Mutating a nanobody against a DUF3788 protein from Clostridium kluyveri

A tyrosine on a helix, set among acidic and aliphatic neighbors, marks the site considered here. It belongs to a DUF3788 domain-containing protein from Clostridium kluyveri, and the sequence shown may be one domain of that protein. All structures and binding effects are computed; none is measured.

Target: MYERMLNKQIIPSLNDIYETIGKESILYLEKLHQFMIDSYELSIRLKFRFGSDHGWCYKYCHKNKHICYVFFEKGAFTVIIQIGENQLNKLYNKLDSLSLEDKDAWKNQYSYRILSNKNLEDIKSIIAIKMNSIKKKVS

Starting nanobody: QVQLQESGGGLVQAGGSLRLSCAASGSISSNDDMGWYRQAPGKQRELVAVIDRTKTFYADSVKGRFTISRDNAKNTVYLQMDSLRPEDTAVYYCNAVQMRGEIYWYWGQGTQVTVSS

Predicted structure:
Amino acid sequence: MYERMLNKQIIPSLNDIYETIGKESILYLEKLHQFMIDSYELSIRLKFRFGSDHGWCYKYCHKNKHICYVFFEKGAFTVIIQIGENQLNKLYNKLDSLSLEDKDAWKNQYSYRILSNKNLEDIKSIIAIKMNSIKKKVS
Amino acid sequence: QVQLQESGGGLVQAGGSLRLSCAASGSISSNDDMGWYRQAPGKQRELVAVIDRTKTFYADSVKGRFTISRDNAKNTVYLQMDSLRPEDTAVYYCNAVQMRGEIYWYWGQGTQVTVSS
Repeated sequence: MYERMLNKQIIPSLNDIYETIGKESILYLEKLHQFMIDSYELSIRLKFRFGSDHGWCYKYCHKNKHICYVFFEKGAFTVIIQIGENQLNKLYNKLDSLSLEDKDAWKNQYSYRILSNKNLEDIKSIIAIKMNSIKKKVS
Repeated sequence: QVQLQESGGGLVQAGGSLRLSCAASGSISSNDDMGWYRQAPGKQRELVAVIDRTKTFYADSVKGRFTISRDNAKNTVYLQMDSLRPEDTAVYYCNAVQMRGEIYWYWGQGTQVTVSS
């Protein structure tokens, strides 16, 4: 169980997020942000999602299509992304701690905690796989 | 829509002090986060300090030596750098983050700080 930002009444600032996730995770988050901004036409919104278990997150969208959520917790952050298991097949054996989310009856909603550069590179690859699928369907 | 202009960089001897300024133009408010990042040659950009309306955050490498502050009337953020070390040598970038439903990230062009031994 992660120590998440669970007070809906207190909208976090960037400083609050940085204090929560810590200095190492700030580097990972900034690298993730830069990858996303450089790669896609993004909107990013601060949201409180998924009841009392998950809390404050960034919601990432490309145009009007949802990419992922990033939830903030003490010492780390977790990316939650909906992606088909068949889309993951090339990466499956390389992932450290991918877990299935079943909180809201959504299929193929995966949770991946970012604790290292390897986790960061893994999630970039997962996002890229999902986004290639979205681009093909839109075109 | 938001433009950031850094100033105050230069050459300083180790142990010395320097004050950076970053003037924001456009639609920045006291509720938006502002901060400083730095990038040394061949290294990744790293966070130095962030200030919001009431709180500050500092990287461990600068804690106790650097102080971020803000003049909301001038839309300006400052970085007071004391007890400077050669490893503080970098290009320093001002940053602003607006959270208006969507999150917008703005960067200045940077100012060089060089600390000689």

Residues are numbered sequentially along each chain, not by an antibody convention. The nanobody's CDR1, CDR2 and framework meet the target's helical surface around L14 and Y18, while CDR3 lies along the target strand from S43 to L46. Each step mutates the running best and is compared with it.

Step 1. The mutations are F57→L in CDR2 and M99→Q in CDR3. F57 rests on target E19 and I26, and M99 on target L14 and L46. Predicted binding is improved, and this variant becomes the running best. L57 now contacts target Y18, while Q99 retains L46. Binder D33 gains a hydrogen bond to the target's N15 backbone, and the backbone of binder G101 gains one to target R45. The loops may be settling more closely, though neither mutation can be credited alone.

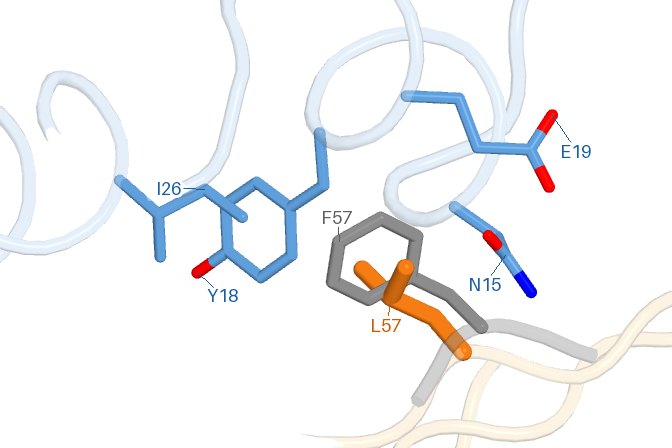
F57→L beside target N15, Y18, E19 and I26, with the old side chain gray, the new one orange and target residues blue. The close-ups each come from a single predicted structure, whose polar contacts are dashed; the text counts only contacts that most of the models share.

Step 2. CDR3 receives E102→Q and W105→M. E102 lies against target S43 and forms a salt bridge with R45; W105 covers target L14 and H33. The pair underperforms in silico and is dropped. No reliable pose emerges, so the loss of the charge cannot be separated from the loss of the ring.

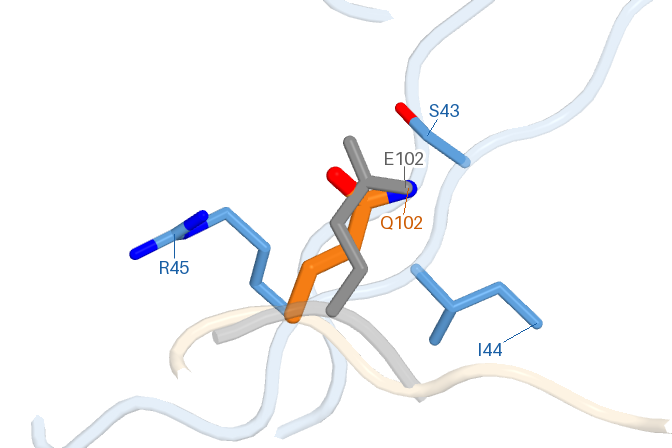
E102→Q near target S43, I44 and R45.

Step 3. W105→V, on its own, replaces the CDR3 indole over target L14 and H33 with a small branched side chain. Predicted affinity decreases sharply, and tryptophan stays. The complex cannot be modelled with confidence, but valine is probably too short to cover the same surface.

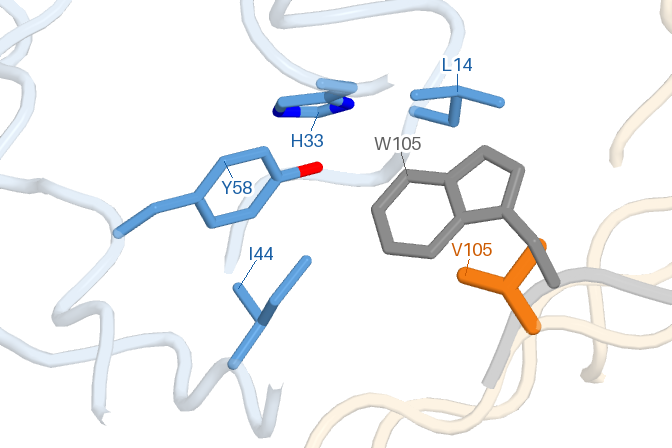
W105→V with target L14, H33, I44 and Y58.

Step 4. V97→P and I103→F both alter CDR3. V97 touches target L14, while I103 pairs its backbone with target I44 and nestles against I44, L46 and Y58. The combination is computed to be highly unfavorable and is discarded. With no dependable pose, the cause is uncertain: proline may distort the loop's base, or phenylalanine may crowd the strand.

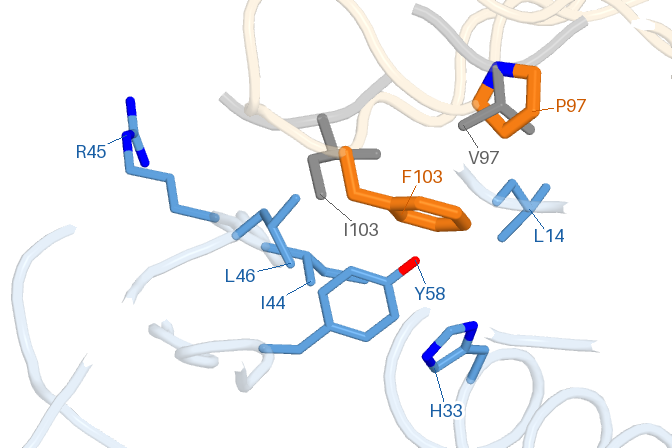
I103→F and V97→P with target L14, H33, I44, R45, L46 and Y58.

Step 5. L57→W enlarges the CDR2 residue that leans on target Y18. Predicted binding is much weaker, so leucine remains. The variant has no well-defined placement; an indole may simply be too bulky for the space beside the helix.

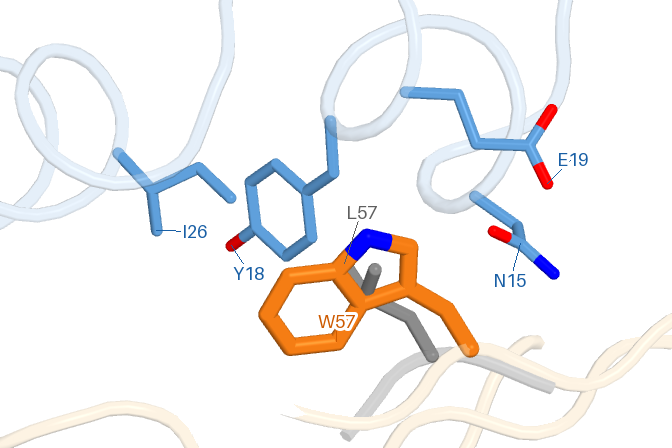
L57→W with target N15, Y18, E19 and I26.

Step 6. Adjacent CDR3 residues change through G101→S and E102→M. The G101 backbone hydrogen-bonds to target R45, and E102 contacts S43 and pairs with the R45 charge. Predicted binding is reduced, and neither mutation is kept. The binding mode is uncertain. Serine might restrict a turn that needs glycine, or methionine might replace the glutamate poorly.

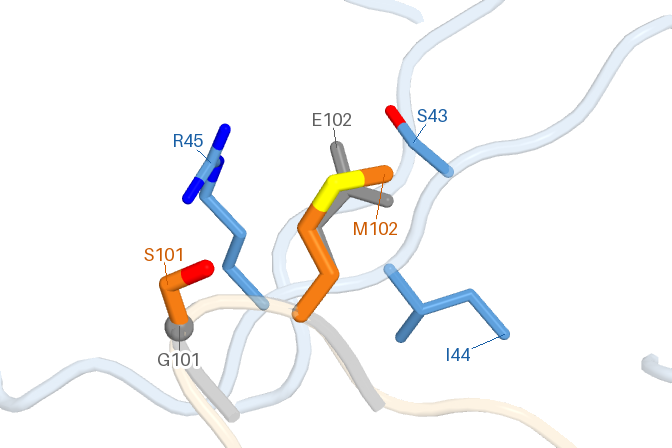
E102→M and G101→S near target S43, I44 and R45.

Step 7. T56→P in CDR2 accompanies E102→Y in CDR3. T56 only grazes target N15 and E19, whereas E102 holds its contact with S43 and its salt bridge to R45. This variant outperforms the running best by a wide margin in silico and replaces it. Y102 lies against target S43 and R45, and P56 just brushes N15. Binder Q99 trades its L46 contact for hydrogen bonds to target Y58 and the P12 backbone, while binder Y37 and V50 lose their interactions with target Y18. The salt bridge is evidently dispensable here. A ring against arginine and a stiffer CDR2 are both plausible contributors.

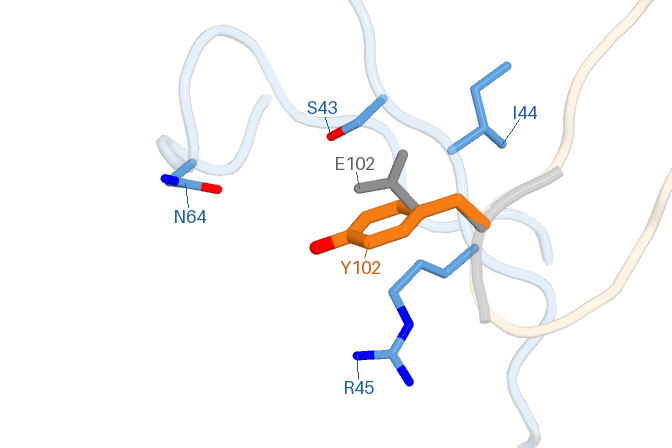
E102→Y with target S43, I44, R45 and N64.

Step 8. L57→T and Y102→S put small hydroxyl side chains in CDR2 and CDR3. L57 now contacts target Y18 and E19, and Y102 covers S43 and R45. Predicted affinity decreases, and the running best stands. T57 hydrogen-bonds to target N15 and E19, but S102 scarcely reaches the strand, and binder V50 loses a backbone hydrogen bond to N15. The new polar contacts apparently do not repay the lost packing.

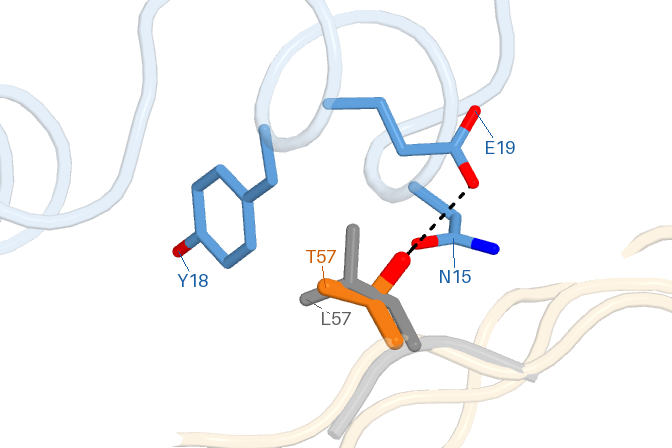
L57→T with target N15, Y18 and E19.

Step 9. R53→N changes a CDR2 residue that has no persistent contact with the target. The mutation is computed to be unfavorable and is not retained. N53 makes no steady contact either, although binder L57 lets go of target E19 and binder Q99 loses its bond to target Y58. Direct contacts at position 53 do not explain the result.

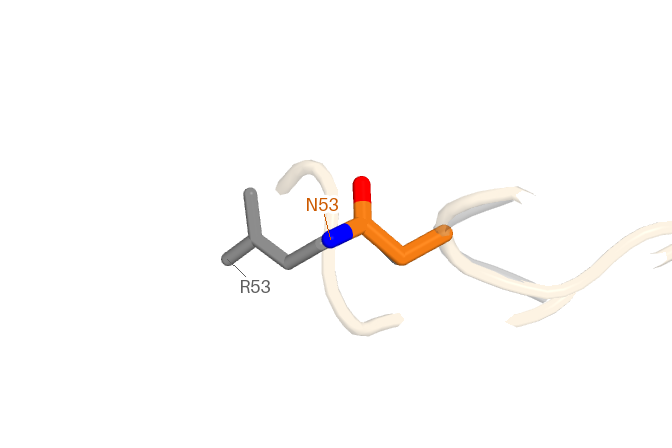
R53→N, with no target residue close enough to be drawn.

Step 10. Q99→F exchanges a CDR3 amide, hydrogen-bonded to target Y58 and the P12 backbone, for an aromatic ring. Predicted binding is weaker, so glutamine stays. F99 reaches target L46 but can make neither hydrogen bond. This spot seems to reward a polar tip over added hydrophobic bulk.

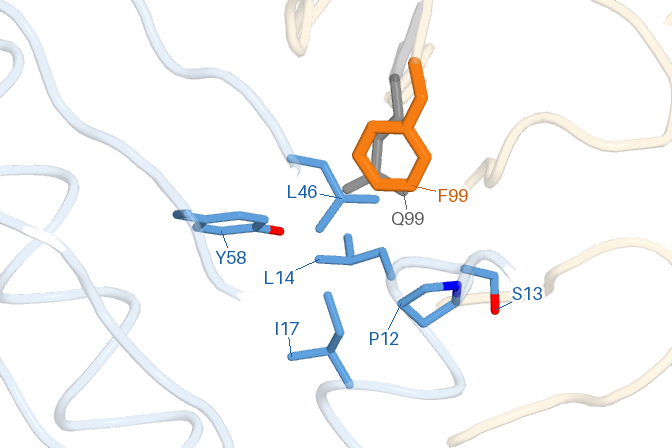
Q99→F among target P12, S13, L14, I17, L46 and Y58.

Step 11. CDR2 takes V50→A and P56→T, the latter restoring the starting residue. V50 contacts target N15 and hydrogen-bonds to it through the backbone; P56 only skims N15. The variant underperforms badly in silico and is set aside. A50 hardly meets N15, and T56 hardly meets target E19. Binder D33 also loses its bond to the N15 backbone, and binder Q99 its bond to target Y58. A smaller side chain, a looser loop, or both may unsettle this region.

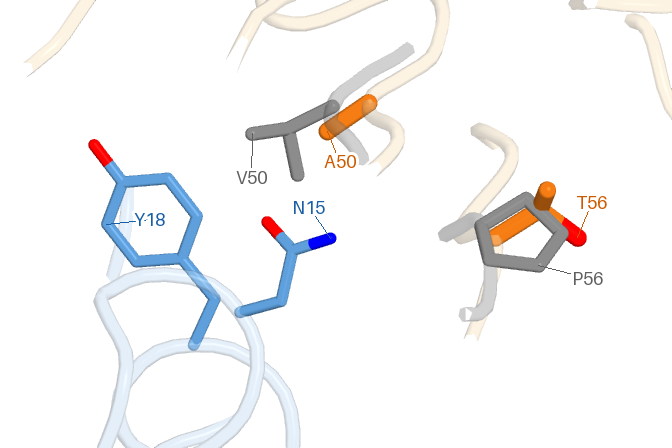
V50→A and P56→T with target N15 and Y18.

Step 12. D33→V alters a CDR1 aspartate that touches target S13 and L14 and hydrogen-bonds to the backbone of L14 and N15. Predicted binding is greatly reduced, and aspartate is kept. V33 retains only a contact with L14, while binder V50 and D52 lose their hydrogen bonds to target N15 and S13. The carboxylate probably caps the helix, satisfying exposed backbone NH groups as valine cannot.

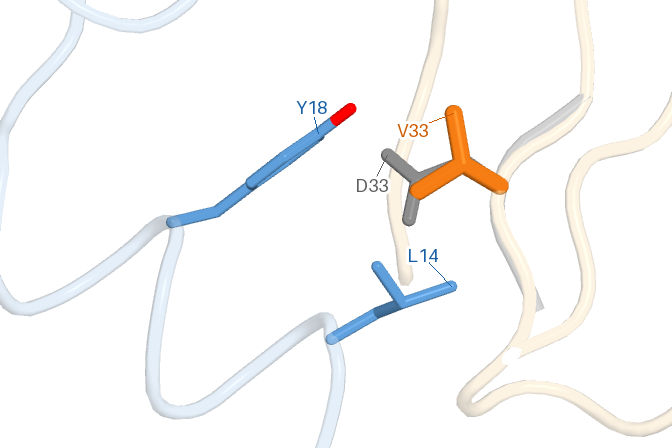
D33→V with target L14 and Y18, the old binder superposed on the new pose.

Step 13. I103→E introduces a charge where CDR3 pairs with the target's I44 backbone and contacts I44, R45, L46 and Y58. Predicted affinity decreases steeply, and the mutation is rejected. No trustworthy pose is found. Burying a carboxylate in this largely nonpolar patch is likely to be costly, even with R45 nearby.

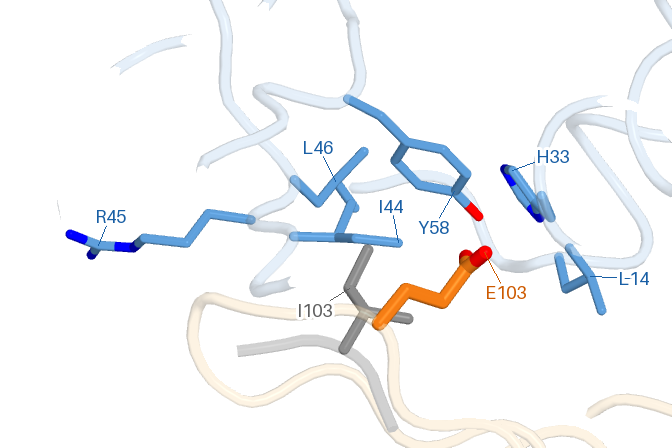
I103→E with target L14, H33, I44, R45, L46 and Y58, the variant superposed on the earlier design's pose.

Step 14. D33→L in CDR1 is combined with K55→S in CDR2. D33 bonds to the target backbone at L14 and N15; K55 forms salt bridges with target D16 and E19 and a backbone hydrogen bond to N15. Predicted binding is weaker, leaving the running best in place. The nanobody shifts, bringing L33 onto target Y18 and leaving S55 in faint contact with target K23. Both sets of polar interactions are gone, and either loss could account for the result.

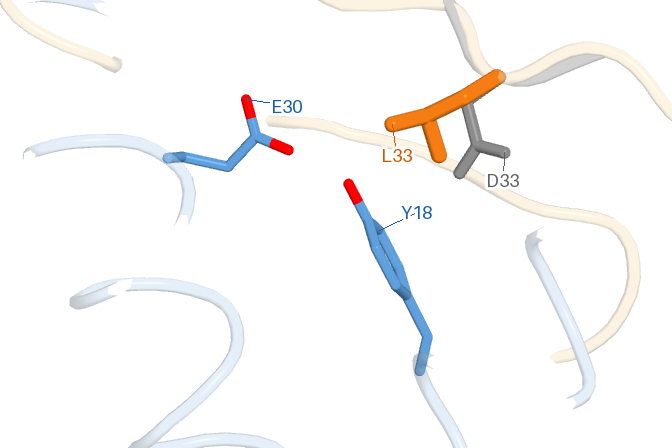
D33→L with target Y18 and E30, the old binder superposed on the new pose.

Step 15. I103→V trims a methyl group from the CDR3 residue lying against target I44, R45, L46 and Y58. Predicted affinity increases, and the variant becomes the running best. V103 preserves those contacts and the backbone pairing with I44. Binder Q99 regains target L46, while framework Q44 loses a hydrogen bond to target K31. Valine keeps the β-branched shape that suits a strand, and its smaller size may let the loop sit more snugly.

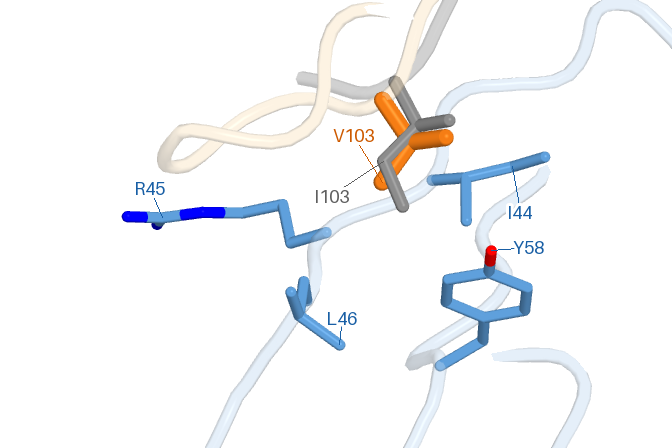
V103 replacing I103 beside target I44, R45, L46 and Y58.

Step 16. The mutations are D33→E in CDR1 and G101→Y in CDR3. D33 engages the target backbone at L14 and N15, and G101 now pairs with the backbone of target L46. Together they are computed to be strongly unfavorable, and both are dropped. Y101 contacts and hydrogen-bonds to target R45, but the L46 pairing disappears, and E33 merely touches L14. Glutamate may be too long to cap the helix, though the loss of glycine could also contribute.

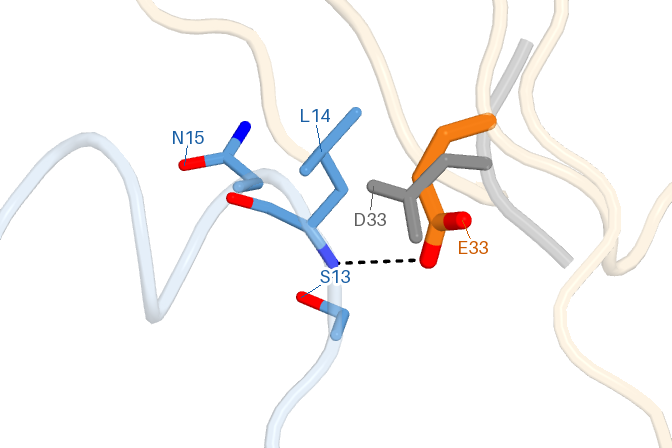
D33→E with target S13, L14 and N15.

Step 17. I51→R and D52→G change neighbors in CDR2. I51 is at the fringe of target N15. D52 contacts S13 and N15 and hydrogen-bonds to S13, but sits near the like charge of target D16. The pair underperforms in silico and is not carried forward. R51 and G52 only graze N15, and binder K55 loses its salt bridge to D16. Any relief from repulsion seems outweighed by the lost contacts, although the arginine may carry its own cost.

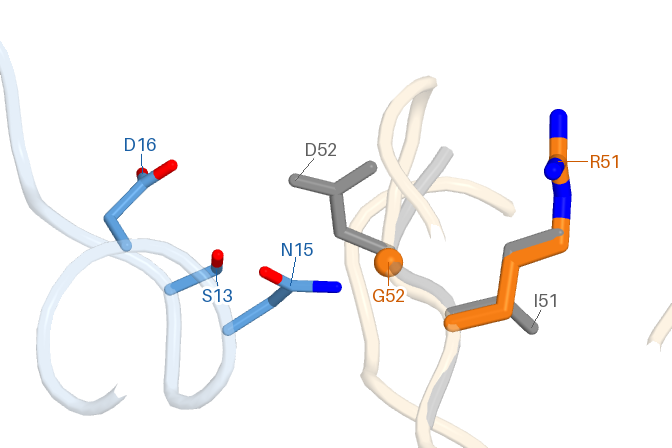
D52→G and I51→R with target S13, N15 and D16.

Step 18. D33→Y places a large ring at the CDR1 position that bonds to the target's L14 and N15 backbone. Predicted binding is far weaker, and aspartate stays. Y33 spreads over target L14, N15 and Y18 and hydrogen-bonds to N15, but binder Y37, L47 and V50 lose their interactions with target E30, Y18 and N15, respectively. The ring seems to displace its neighbors without replacing the carboxylate's cap.

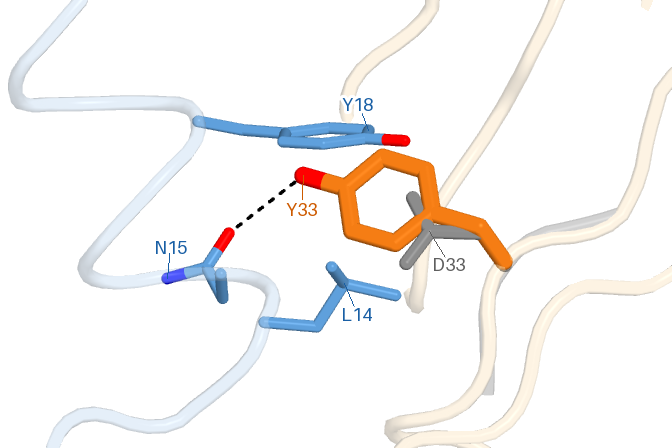
D33→Y with target L14, N15 and Y18, the old binder superposed on the new pose.

The best design overall is that of step 15, carrying T56→P, F57→L, M99→Q, E102→Y and I103→V. Its interface is modelled with confidence, and its predicted binding is much stronger than that of the starting nanobody.

Final nanobody: QVQLQESGGGLVQAGGSLRLSCAASGSISSNDDMGWYRQAPGKQRELVAVIDRTKPLYADSVKGRFTISRDNAKNTVYLQMDSLRPEDTAVYYCNAVQQRGYVYWYWGQGTQVTVSS

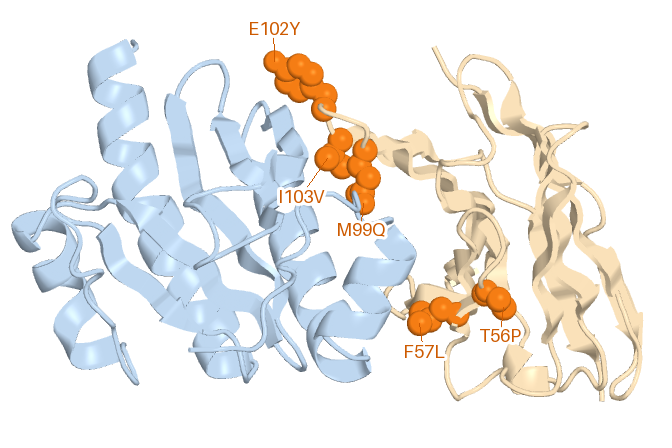
The whole final complex, with the target pale blue, the binder pale orange and side chains that differ from the start shown as orange spheres.

At the target helix that begins with L14, the predictions favor a short carboxylate at binder position 33, since every variant replacing it fares worse. They also favor keeping the surrounding CDR2 arrangement, although its parts are tested only in pairs: V50 at target N15, D52 at S13, K55 at D16 and E19, and proline at 56. Binder position 57 appears to suit a medium-sized aliphatic side chain against target Y18. Framework Y37, L47 and D60 meet target E30, Y18 and K23 but are untested.

Along the target strand, the predictions favor backbone pairing through binder G101 and a small, nonpolar, β-branched residue at 103. Binder position 99 prefers an amide that reaches target P12 and Y58, and 105 a large ring over target L14 and H33. Tyrosine at 102, against target R45, belongs to the most favorable combination. The changes to avoid are a negative charge at 103, an indole at 57, a small side chain at 105, and trading the hydrogen bonds of positions 33 and 99 for hydrophobic bulk.